# An antibody Fv against thymidylate synthase

The target is thymidylate synthase, possibly a single domain of it: MERKYELSTGILECYPLYAIFHFNAPFYDRDEAKEFVQTIDTHYKNRKCVVISNREMAKNVNPEVYNSVKSKCVIGIAIVSNSEIVKKEAYNEQGLFEGAFSYFGTIEEAEDWAKTVISDY

The starting Fv, numbered sequentially along each chain: VH: QVHLQQSGAELMKPGASVKISCKATGYTLTAFSLEWVKQRPGHGLEWLGEIMPSVGFAHYNEKFKGKATFTTDTSSNTAYMQLSSLTSEDSAVYYCSRKLLAFRKNYWGQGTSVTVSS VL: DIVMTQATPSIPVTPGESVSISCRSNKSLDDSDVPSFLYWFLQRPGQSPRLLIFRTSNRASGVPDRFSGSGSGTAFTLRISRVEAADVGIYFCLQRVGFSRTFGAGTKLELK

Backbone model:
């Protein structure tokens, strides 16, 4: 782990190839996404990364943020959850994100996937 | 080396169904979403929809909902598209493509020609 | 619905010339903080489409710098400097705003 950041919406743990975001907030909209992207882009600079979003019952993520707030570093997003509700929400987000997008039951699966995505870049 | 190999040309009668395959090599199918595109002479390119193979969920262009059905077989690393109730308007070349991404790399299958004759 | 229009169906060119291909939308493709979701593809005869430009102005992997994209709002341009014989084919624009995905009808580049 290179660094940990405390954001208004949760805890971001940055690793060399990916960051794990432990989402813990009532909502995630444009201002929250700007905070997130500014943190990611500042940390990774010219590097590329995958974001692993750890979500249990995340109900208030506005998927339109993918159209309005973009990172220069993030090339993939993995949603980690064991909730069928979050799984359906993740699929709707997938259509709006310009990058690799997938859903997993465990962080370990998402980490393995992140390495594949970075390797393909 | 990433490659998408599609099944061969199909000559079909109106009212039939056809299933087109798209086999991925050089990467694991579940790592990326797959899109399907239709091309008719004079009509350009039309996006049919996409599937997320890791969970099997598909988004369809509303115009093709009920016409096209996407599935995957992860054990054979192959995606499928089925077209139902074929008409002459379904005569086209159909492409699978690994989802258009900000990766600067974009992979397309070679296309599958479907001809629907009376 | 977002409709993409390529008003010129065919452009005859001589190798070495520069050419511009236009694409227009009926609705703005811009967001205030994000480059437009406008893409350019080339389809050579008998081949699958190939990505040239993503997000209006970014060249895809392996695309020479004589290809450039520009534009904003509803008007977009692909410029090809020093056209080569290998550039012959049909050029399509694509928008990818939200869940919407629509192509222009194409502009064919032909040798004179």
């Amino acid at each position: 782990m290179e660094r940990k950041y405390e954001l208004s919406t949760g805890i971001l743990e940055c690793y060399p190839l990916y960051a794990i975001f432990h989402f813990n907030a009532p909502f995630y909209d444009r201002d929250e996404a700007k905070e997130f992207v500014q943190t990611i882009d500042t940390h990774y600079k010219n590097r590329k990364c995958v974001v692993i979003s750890n979500r249990e019952m995340a109900k208030n993520v506005n998927p339109e943020v993918y159209n309005s707030v973009k990172s220069k570093c993030v090339i993939g997003i993995a949603i980690v959850s064991n909730s069928e509700i979050v799984k359906k929400e993740a699929y709707n987000e997938q259509g709006l994100f310009e990058g690799a997008f997938s859903y997993f039951g465990t962080i370990e699966e998402a980490e393995d996937w992140a390495k594949t995505v970075i390797s393909d870049y | 080396q990433v490659h998408l190999q599609q099944s061969g040309a199909e000559l079909m009668k109106p009212g039939a169904s056809v299933k087109i395959s798209c086999k991925a090599t050089g990467y694991t199918l579940t790592a990326f979403s797959l899109e399907w595109v239709k091309q008719r002479p004079g009509h350009g390119l039309e996006w049919l929809g996409e599937i997320m193979p890791s969970v099997g969920f598909a988004h369809y262009n509303e115009k093709f909902k009920g016409k096209a059905t996407f599935t995957t077989d992860t054990s054979s690393n192959t995606a499928y598209m089925q077209l139902s109730s074929l008409t002459s308007e379904d005569s086209a070349v159909y492409y699978c493509s690994r989802k258009l991404l900000a990766f600067r790399k974009n992979y397309w299958g070679q296309g599958t020609s479907v001809t629907v004759s009376s | 619905d977002i409709v993409m229009t390529q008003a010129t169906p065919s452009i005859p060119v001589t190798p070495g010339e520069s050419v511009s291909i236009s694409c227009r939308s009926n609705k703005s493709l811009d967001d205030s903080d994000v480059p437009s979701f406008l893409y350019w593809f080339l389809q050579r005869p008998g081949q699958s489409p190939r990505l040239l430009i993503f997000r209006t102005s970014n060249r895809a992997s392996g695309v020479p710098d004589r290809f450039s994209g520009s534009g904003s709002g509803t008007a977009f341009t692909l410029r090809i400097s020093r056209v080569e014989a290998a550039d012959v084919g049909i050029y399509f624009c694509l928008q990818r705003v939200g869940f919407s995905r629509t192509f222009g009808a194409g502009t064919k580049l032909e040798l004179k």

Every structure and every effect on binding described here is a computer prediction, not a measurement.

## Light CDR3

The first step, light G98N, scores below the starting design. Neither version settles into a reliable pose on the target, so contacts cannot explain the difference. The starting design remains the incumbent, the best design so far and the one the next mutation is made on.

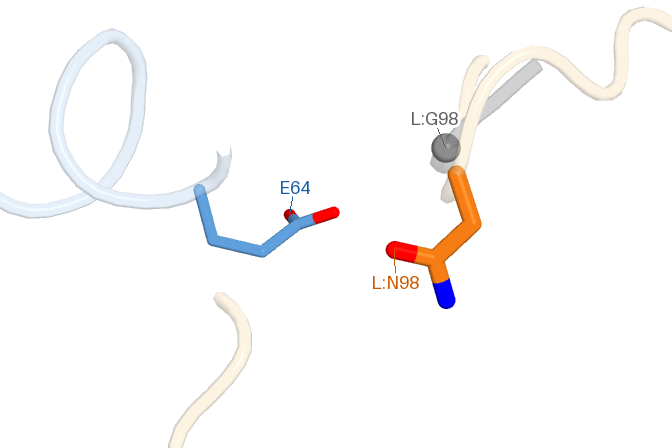
Light G98N near target E64, with the old binder laid onto the new pose, the old side chain gray, the new one orange and target residues blue. Only one of the repeated predictions is pictured each time, with dashes for its possible hydrogen bonds; the description keeps to bonds found in a majority of the models.

At the neighboring position, light F99N is predicted to boost binding and is carried forward. With phenylalanine there is no dependable pose, whereas the asparagine sits at the edge of a target helix, grazing N92, G95 and L96. A smaller, polar side chain may be easier to accommodate here, though such faint contact is thin evidence.

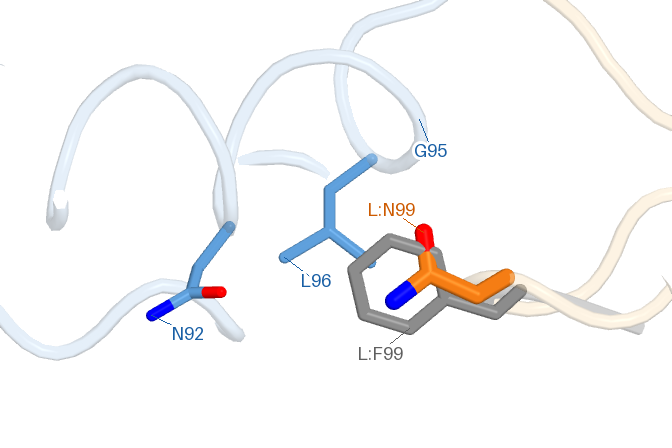
Light F99N with target N92, G95 and L96.

## Heavy CDR3 and the target's C-terminus

With heavy R104P the modelled interface improves, giving a new incumbent. The arginine has no stable partner, but proline rests against Y121, the target's last residue. Meanwhile heavy H59 in CDR2 gains a hydrogen bond to the backbone of target Y91 and packs against Q94. Proline restricts its own backbone and offers a nonpolar ring, so it may steady the loop as well as suit the tyrosine.

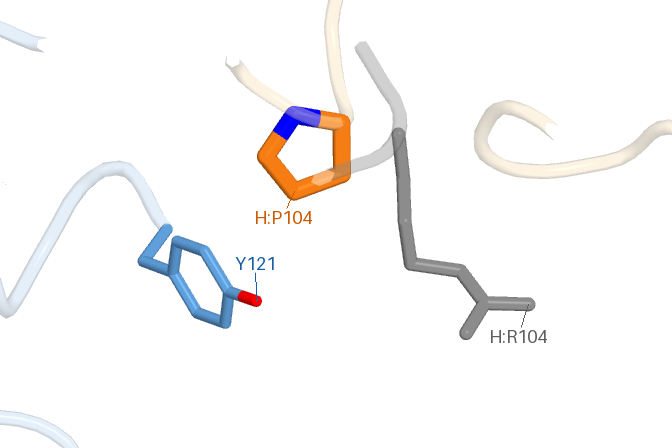
Heavy R104P with target Y121.

Heavy P104K ranks lower, and proline stays. Lysine loses the contact with target Y121, and heavy H59 gives up what it has just gained. Arginine and lysine both fail to engage, which suggests that this position prefers a compact ring to a long, flexible cation.

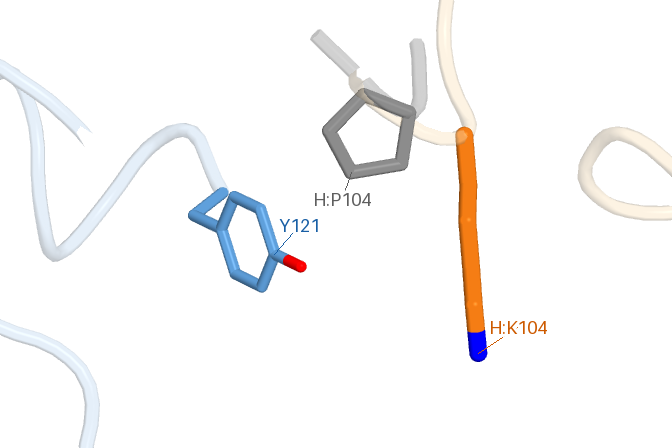
Heavy P104K with target Y121.

Heavy R98L is predicted to diminish binding sharply and is discarded. The arginine forms a salt bridge with D120 in the target's C-terminal helix. Leucine cannot pair with a carboxylate, and the design no longer has a reliable pose. That charge pair probably helps anchor the Fv.

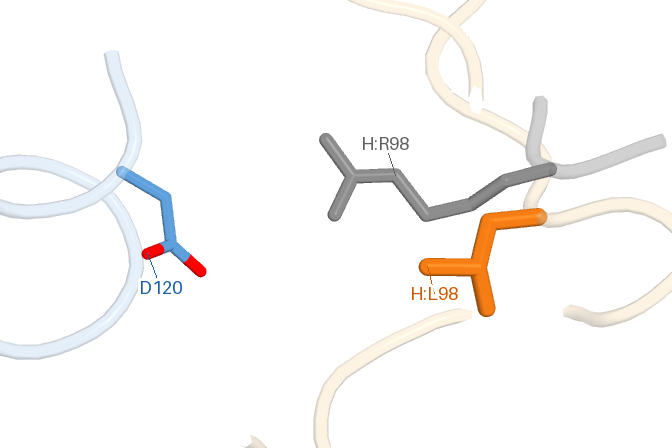
Heavy R98L with target D120.

## Heavy CDR2 and the light chain around target E98

Heavy H59F with light R96N scores about level with the incumbent, which is retained. The histidine packs against target Y91 and Q94, hydrogen bonding to the backbone of the former and to the latter as well. Phenylalanine lacks polar ring atoms and only brushes Y91. In light CDR3, the arginine's packing on target E98 fades to a slight touch with asparagine. The contacts do not explain why these losses cost so little.

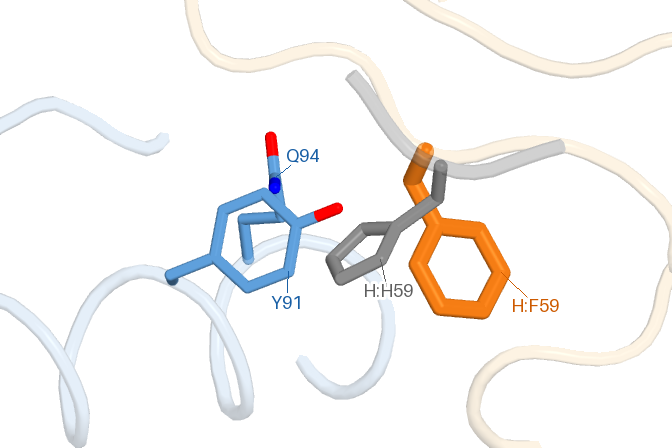
Heavy H59F with target Y91 and Q94.

Light R96E, in contrast, scores far below the incumbent and is dropped. Glutamate makes no lasting contact where arginine lay against target E98, and the pose shifts. Heavy F32 leaves target A100 and D120, and heavy M52 leaves F101, while heavy A31 and light V34 find new contacts. Since neutral asparagine was tolerated in the previous pair, repulsion between the two glutamates is a plausible cause.

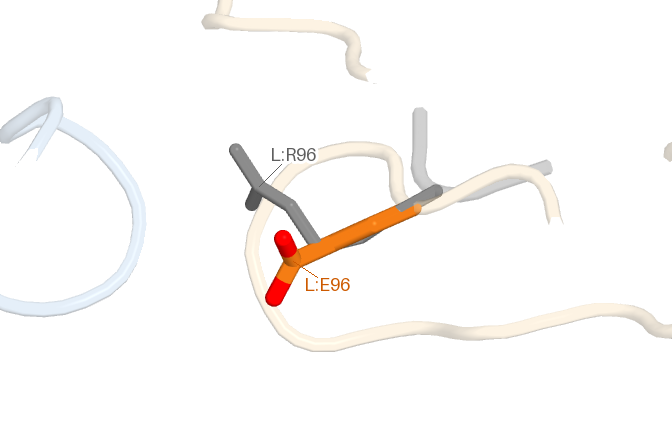
Light R96E, with the old binder laid onto the new pose and no target residue close enough to draw.

Light N58E ranks higher and becomes the incumbent. Neither side chain at this CDR2 position has a steady hold on the target, so any effect appears indirect. Nearby light R55 no longer sits close to the like-charged target K70, though it also stops packing on E98. Relief of that repulsion may account for the gain.

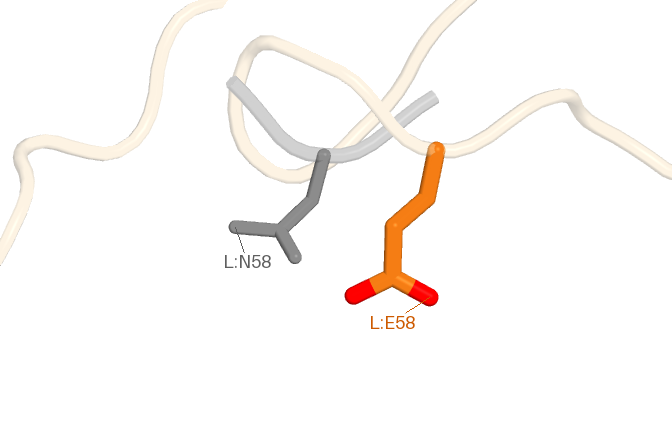
Light N58E, with no target residue close enough to draw.

## Heavy CDR3 beside target G99 and A100

The modelled interface deteriorates greatly with heavy K105F, so lysine stays. The lysine only skims target D120 and Y121, whereas phenylalanine packs against I75, G99, A100, V117, D120 and Y121. But the pose moves: heavy L101 loses target G99 and A100, and heavy F32 loses D120, despite new contacts from heavy T30, E50 and M52. The ring seems to take space that other binder residues were using. A well-packed side chain does not guarantee a better interface.

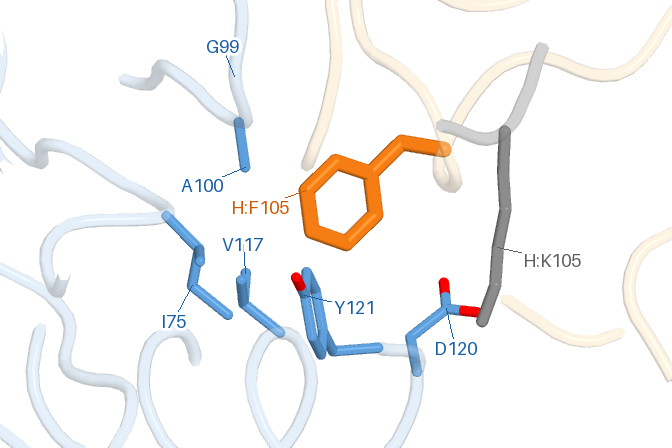
Heavy K105F with target I75, G99, A100, V117, D120 and Y121, the old binder laid onto the new pose.

Heavy L101V scores below the incumbent and is not kept. Leucine covers target G99 and A100, where a loop runs into a strand, while the shorter valine just grazes E98. Heavy A102 also loses its backbone hydrogen bond to target E98, heavy F32 comes off V117, and light R55 again approaches K70. Glycine and alanine protrude very little, so the binder probably needs leucine's reach.

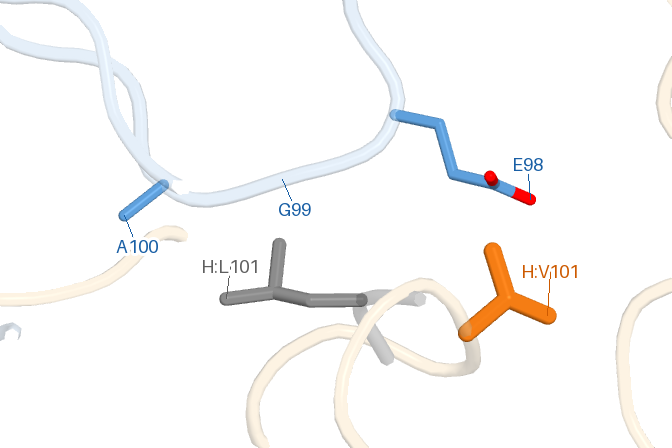
Heavy L101V with target E98, G99 and A100.

## The CDR1 loops and their neighbors

Heavy F32M with light F37W ranks much lower, and both phenylalanines remain. Heavy F32 packs on target A100, V117 and D120, of which methionine keeps only A100. Light F37 lies against target K70 and E98, and tryptophan keeps only E98. Both the flexible chain and the larger ring cover less of the target, but their shares of the loss cannot be separated.

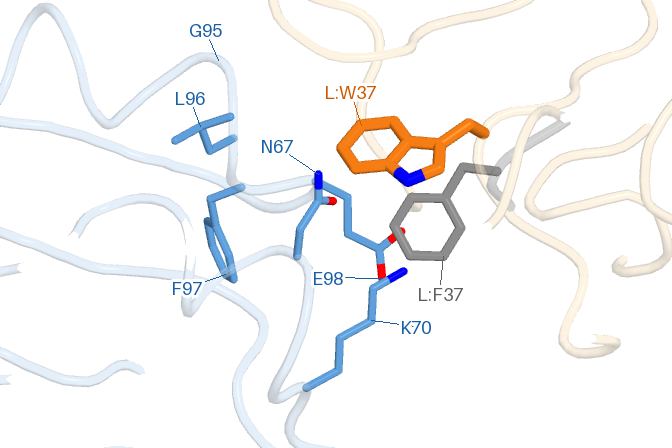
Light F37W with target N67, K70, G95, L96, F97 and E98.

Heavy A31Y/F57I is predicted to boost binding, and the pair joins the incumbent. Alanine offers only a backbone hydrogen bond to target W113. Tyrosine keeps it, packs against F104, D112, W113 and T116, and hydrogen bonds to D112, as suits an aromatic ring with a polar tip. In CDR2, isoleucine retains the phenylalanine's contact with target Y91 but not K87. Heavy S33 gains a hydrogen bond to target Q94, and heavy E50 bonds to and packs on Y91, while heavy F32 releases A100 and D120. Either mutation, or both, may drive the gain.

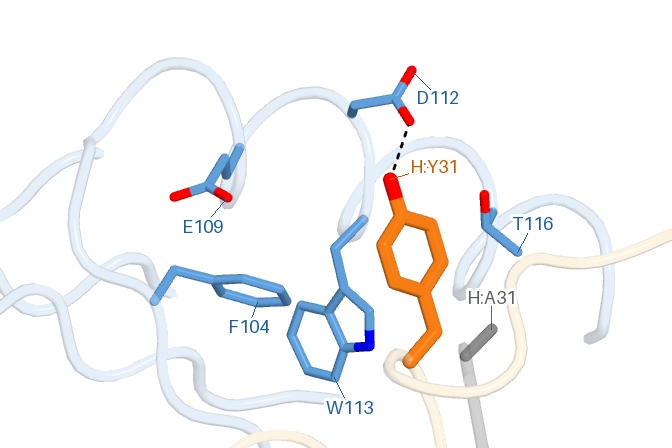
Heavy A31Y with target F104, E109, D112, W113 and T116.

Light R96S/G98N scores far lower and is set aside. In the incumbent, light R96 packs on target E98 and hydrogen bonds to the backbone of F97 and E98, while light G98 just touches G95. Neither replacement holds a contact. Light P35 also loses target N67 and L96, and heavy Y31 stops packing on D112, although the heavy chain gains contacts at S102 and Y103. Serine is probably too short to stand in for arginine, but light G98N also ranked lower alone in the starting design, so both may contribute.

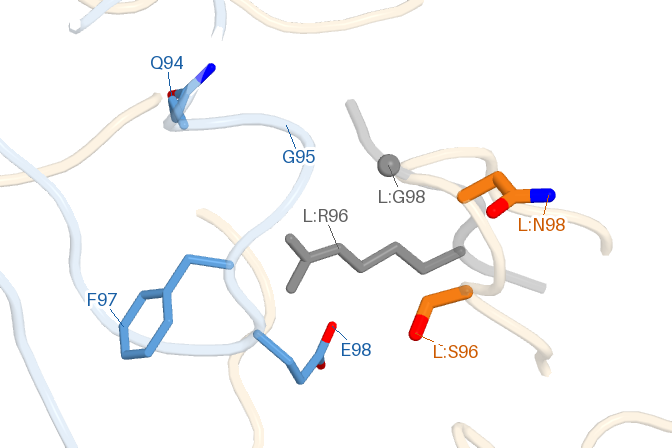
Light R96S/G98N with target Q94, G95, F97 and E98.

With heavy Y31H/S54R the modelled interface deteriorates, leaving the incumbent in place. Histidine keeps the tyrosine's contacts with target W113 and T116 but misses F104 and D112. Arginine trades the serine's hydrogen bond to target S102 for one to the Y103 backbone, packing on F104 and a salt bridge with E109. Attractive as these look, the pose shifts, pulling heavy E50 off target Y91 and heavy M52 off A90. The new contacts apparently fail to repay the losses.

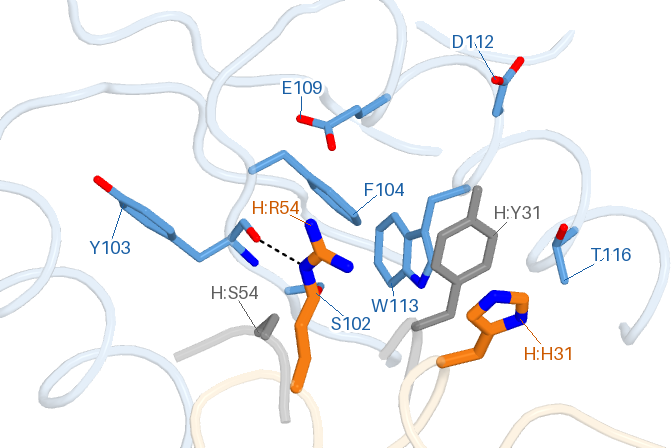
Heavy Y31H/S54R with target S102, Y103, F104, E109, D112, W113 and T116.

Heavy F32W ranks lower and is not adopted. Tryptophan preserves the phenylalanine's packing on target T116 and V117 and adds W113. However, heavy S54 loses its hydrogen bond to target S102, which heavy M52 now touches, and light R96 stops packing on E98. The bulkier ring may unsettle the fit elsewhere.

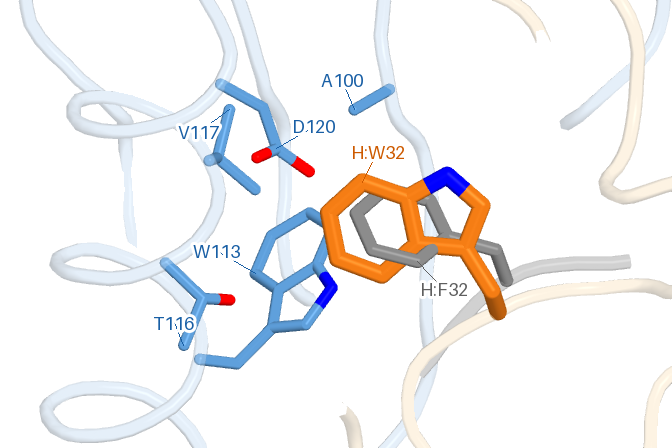
Heavy F32W with target A100, W113, T116, V117 and D120.

Heavy Y31M with light P35A is predicted to diminish binding, so the incumbent stands. Like histidine, methionine holds target W113 and T116 without reaching F104 or D112. Light P35 nestles against target N67, L96, F97 and E98, whereas alanine makes no stable contact, and light D33 loses its backbone hydrogen bond to N67. Proline may both fill this spot and shape its loop, but with both chains losing contacts, neither mutation can be singled out.

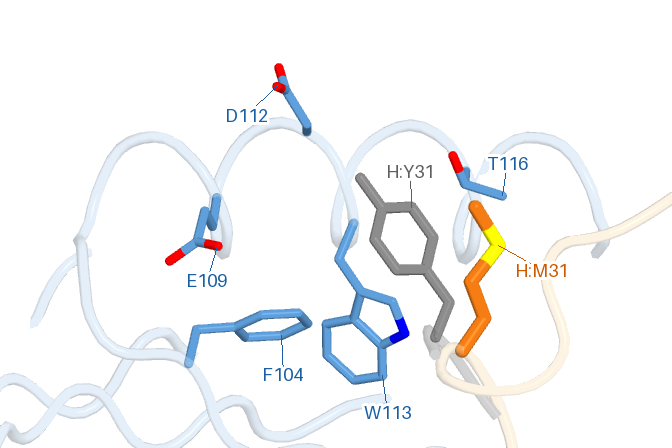
Heavy Y31M with target F104, E109, D112, W113 and T116.

## Heavy CDR3 at the start of the target strand

Heavy L101T scores below the incumbent, and leucine is retained. Threonine packs on target G99 instead of A100, which heavy F103 takes up. Heavy E50 loses target Y91, and heavy M52 loses A90 while gaining S102. Threonine and valine are both short and branched next to the backbone, so their shared result points to length and shape more than polarity.

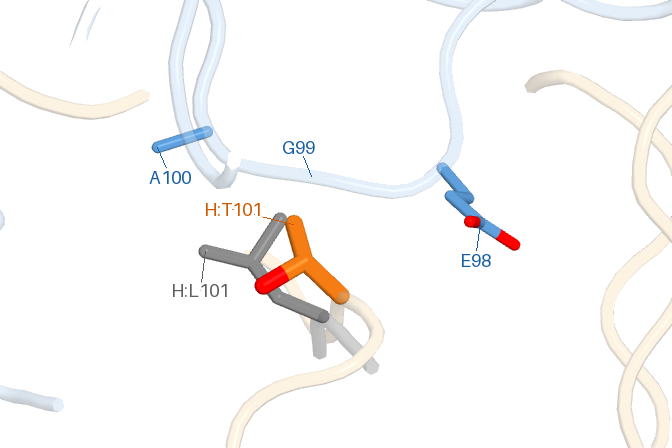
Heavy L101T with target E98, G99 and A100.

## What the target wants

The best design carries heavy A31Y/F57I/R104P and light N58E/F99N. It ranks far above the start and has a confidently predicted interface.

Its sequence is: VH: QVHLQQSGAELMKPGASVKISCKATGYTLTYFSLEWVKQRPGHGLEWLGEIMPSVGIAHYNEKFKGKATFTTDTSSNTAYMQLSSLTSEDSAVYYCSRKLLAFPKNYWGQGTSVTVSS VL: DIVMTQATPSIPVTPGESVSISCRSNKSLDDSDVPSFLYWFLQRPGQSPRLLIFRTSERASGVPDRFSGSGSGTAFTLRISRVEAADVGIYFCLQRVGNSRTFGAGTKLELK

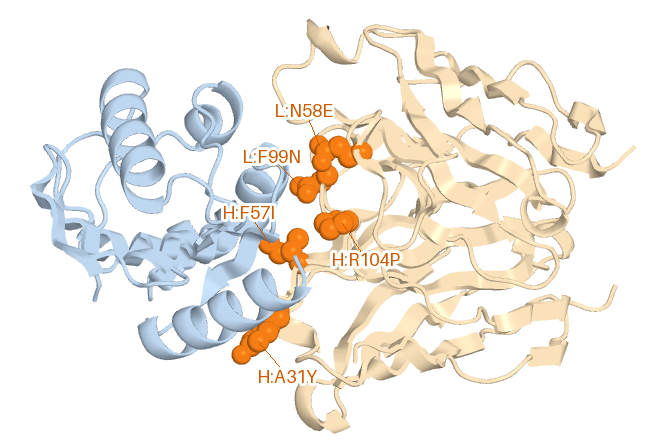
The whole final complex, with the target pale blue, the binder pale orange and the side chains that differ from the start as orange spheres.

At the target's C-terminal helix and tail, the predictions favor ring-shaped side chains and a charge pair. Heavy Y31 reaches D112 and W113, heavy F32 covers T116 and V117, heavy F103 and P104 meet Y121, and heavy R98 pairs with D120. Beside these, a leucine at heavy 101 reaches target A100.

Around target Y91 and Q94, the favored design mixes hydrogen bonds from heavy S33, heavy E50 and light N99 with packing from heavy M52, I57 and H59. At the target's F97 and E98 loop, it supplies light P35 and F37 for packing, light R55 for a salt bridge and light R96 for hydrogen bonds to the backbone. Glutamate is preferred to asparagine at light 58, even without direct contact.

The predictions disfavor an acid at light 96, asparagine at light 98, loss of the arginine at heavy 98, long cations at heavy 104 and short branched residues at heavy 101. They also argue against tryptophan at heavy 32 and phenylalanine at heavy 105, where added bulk wins local contacts at the expense of others across the interface.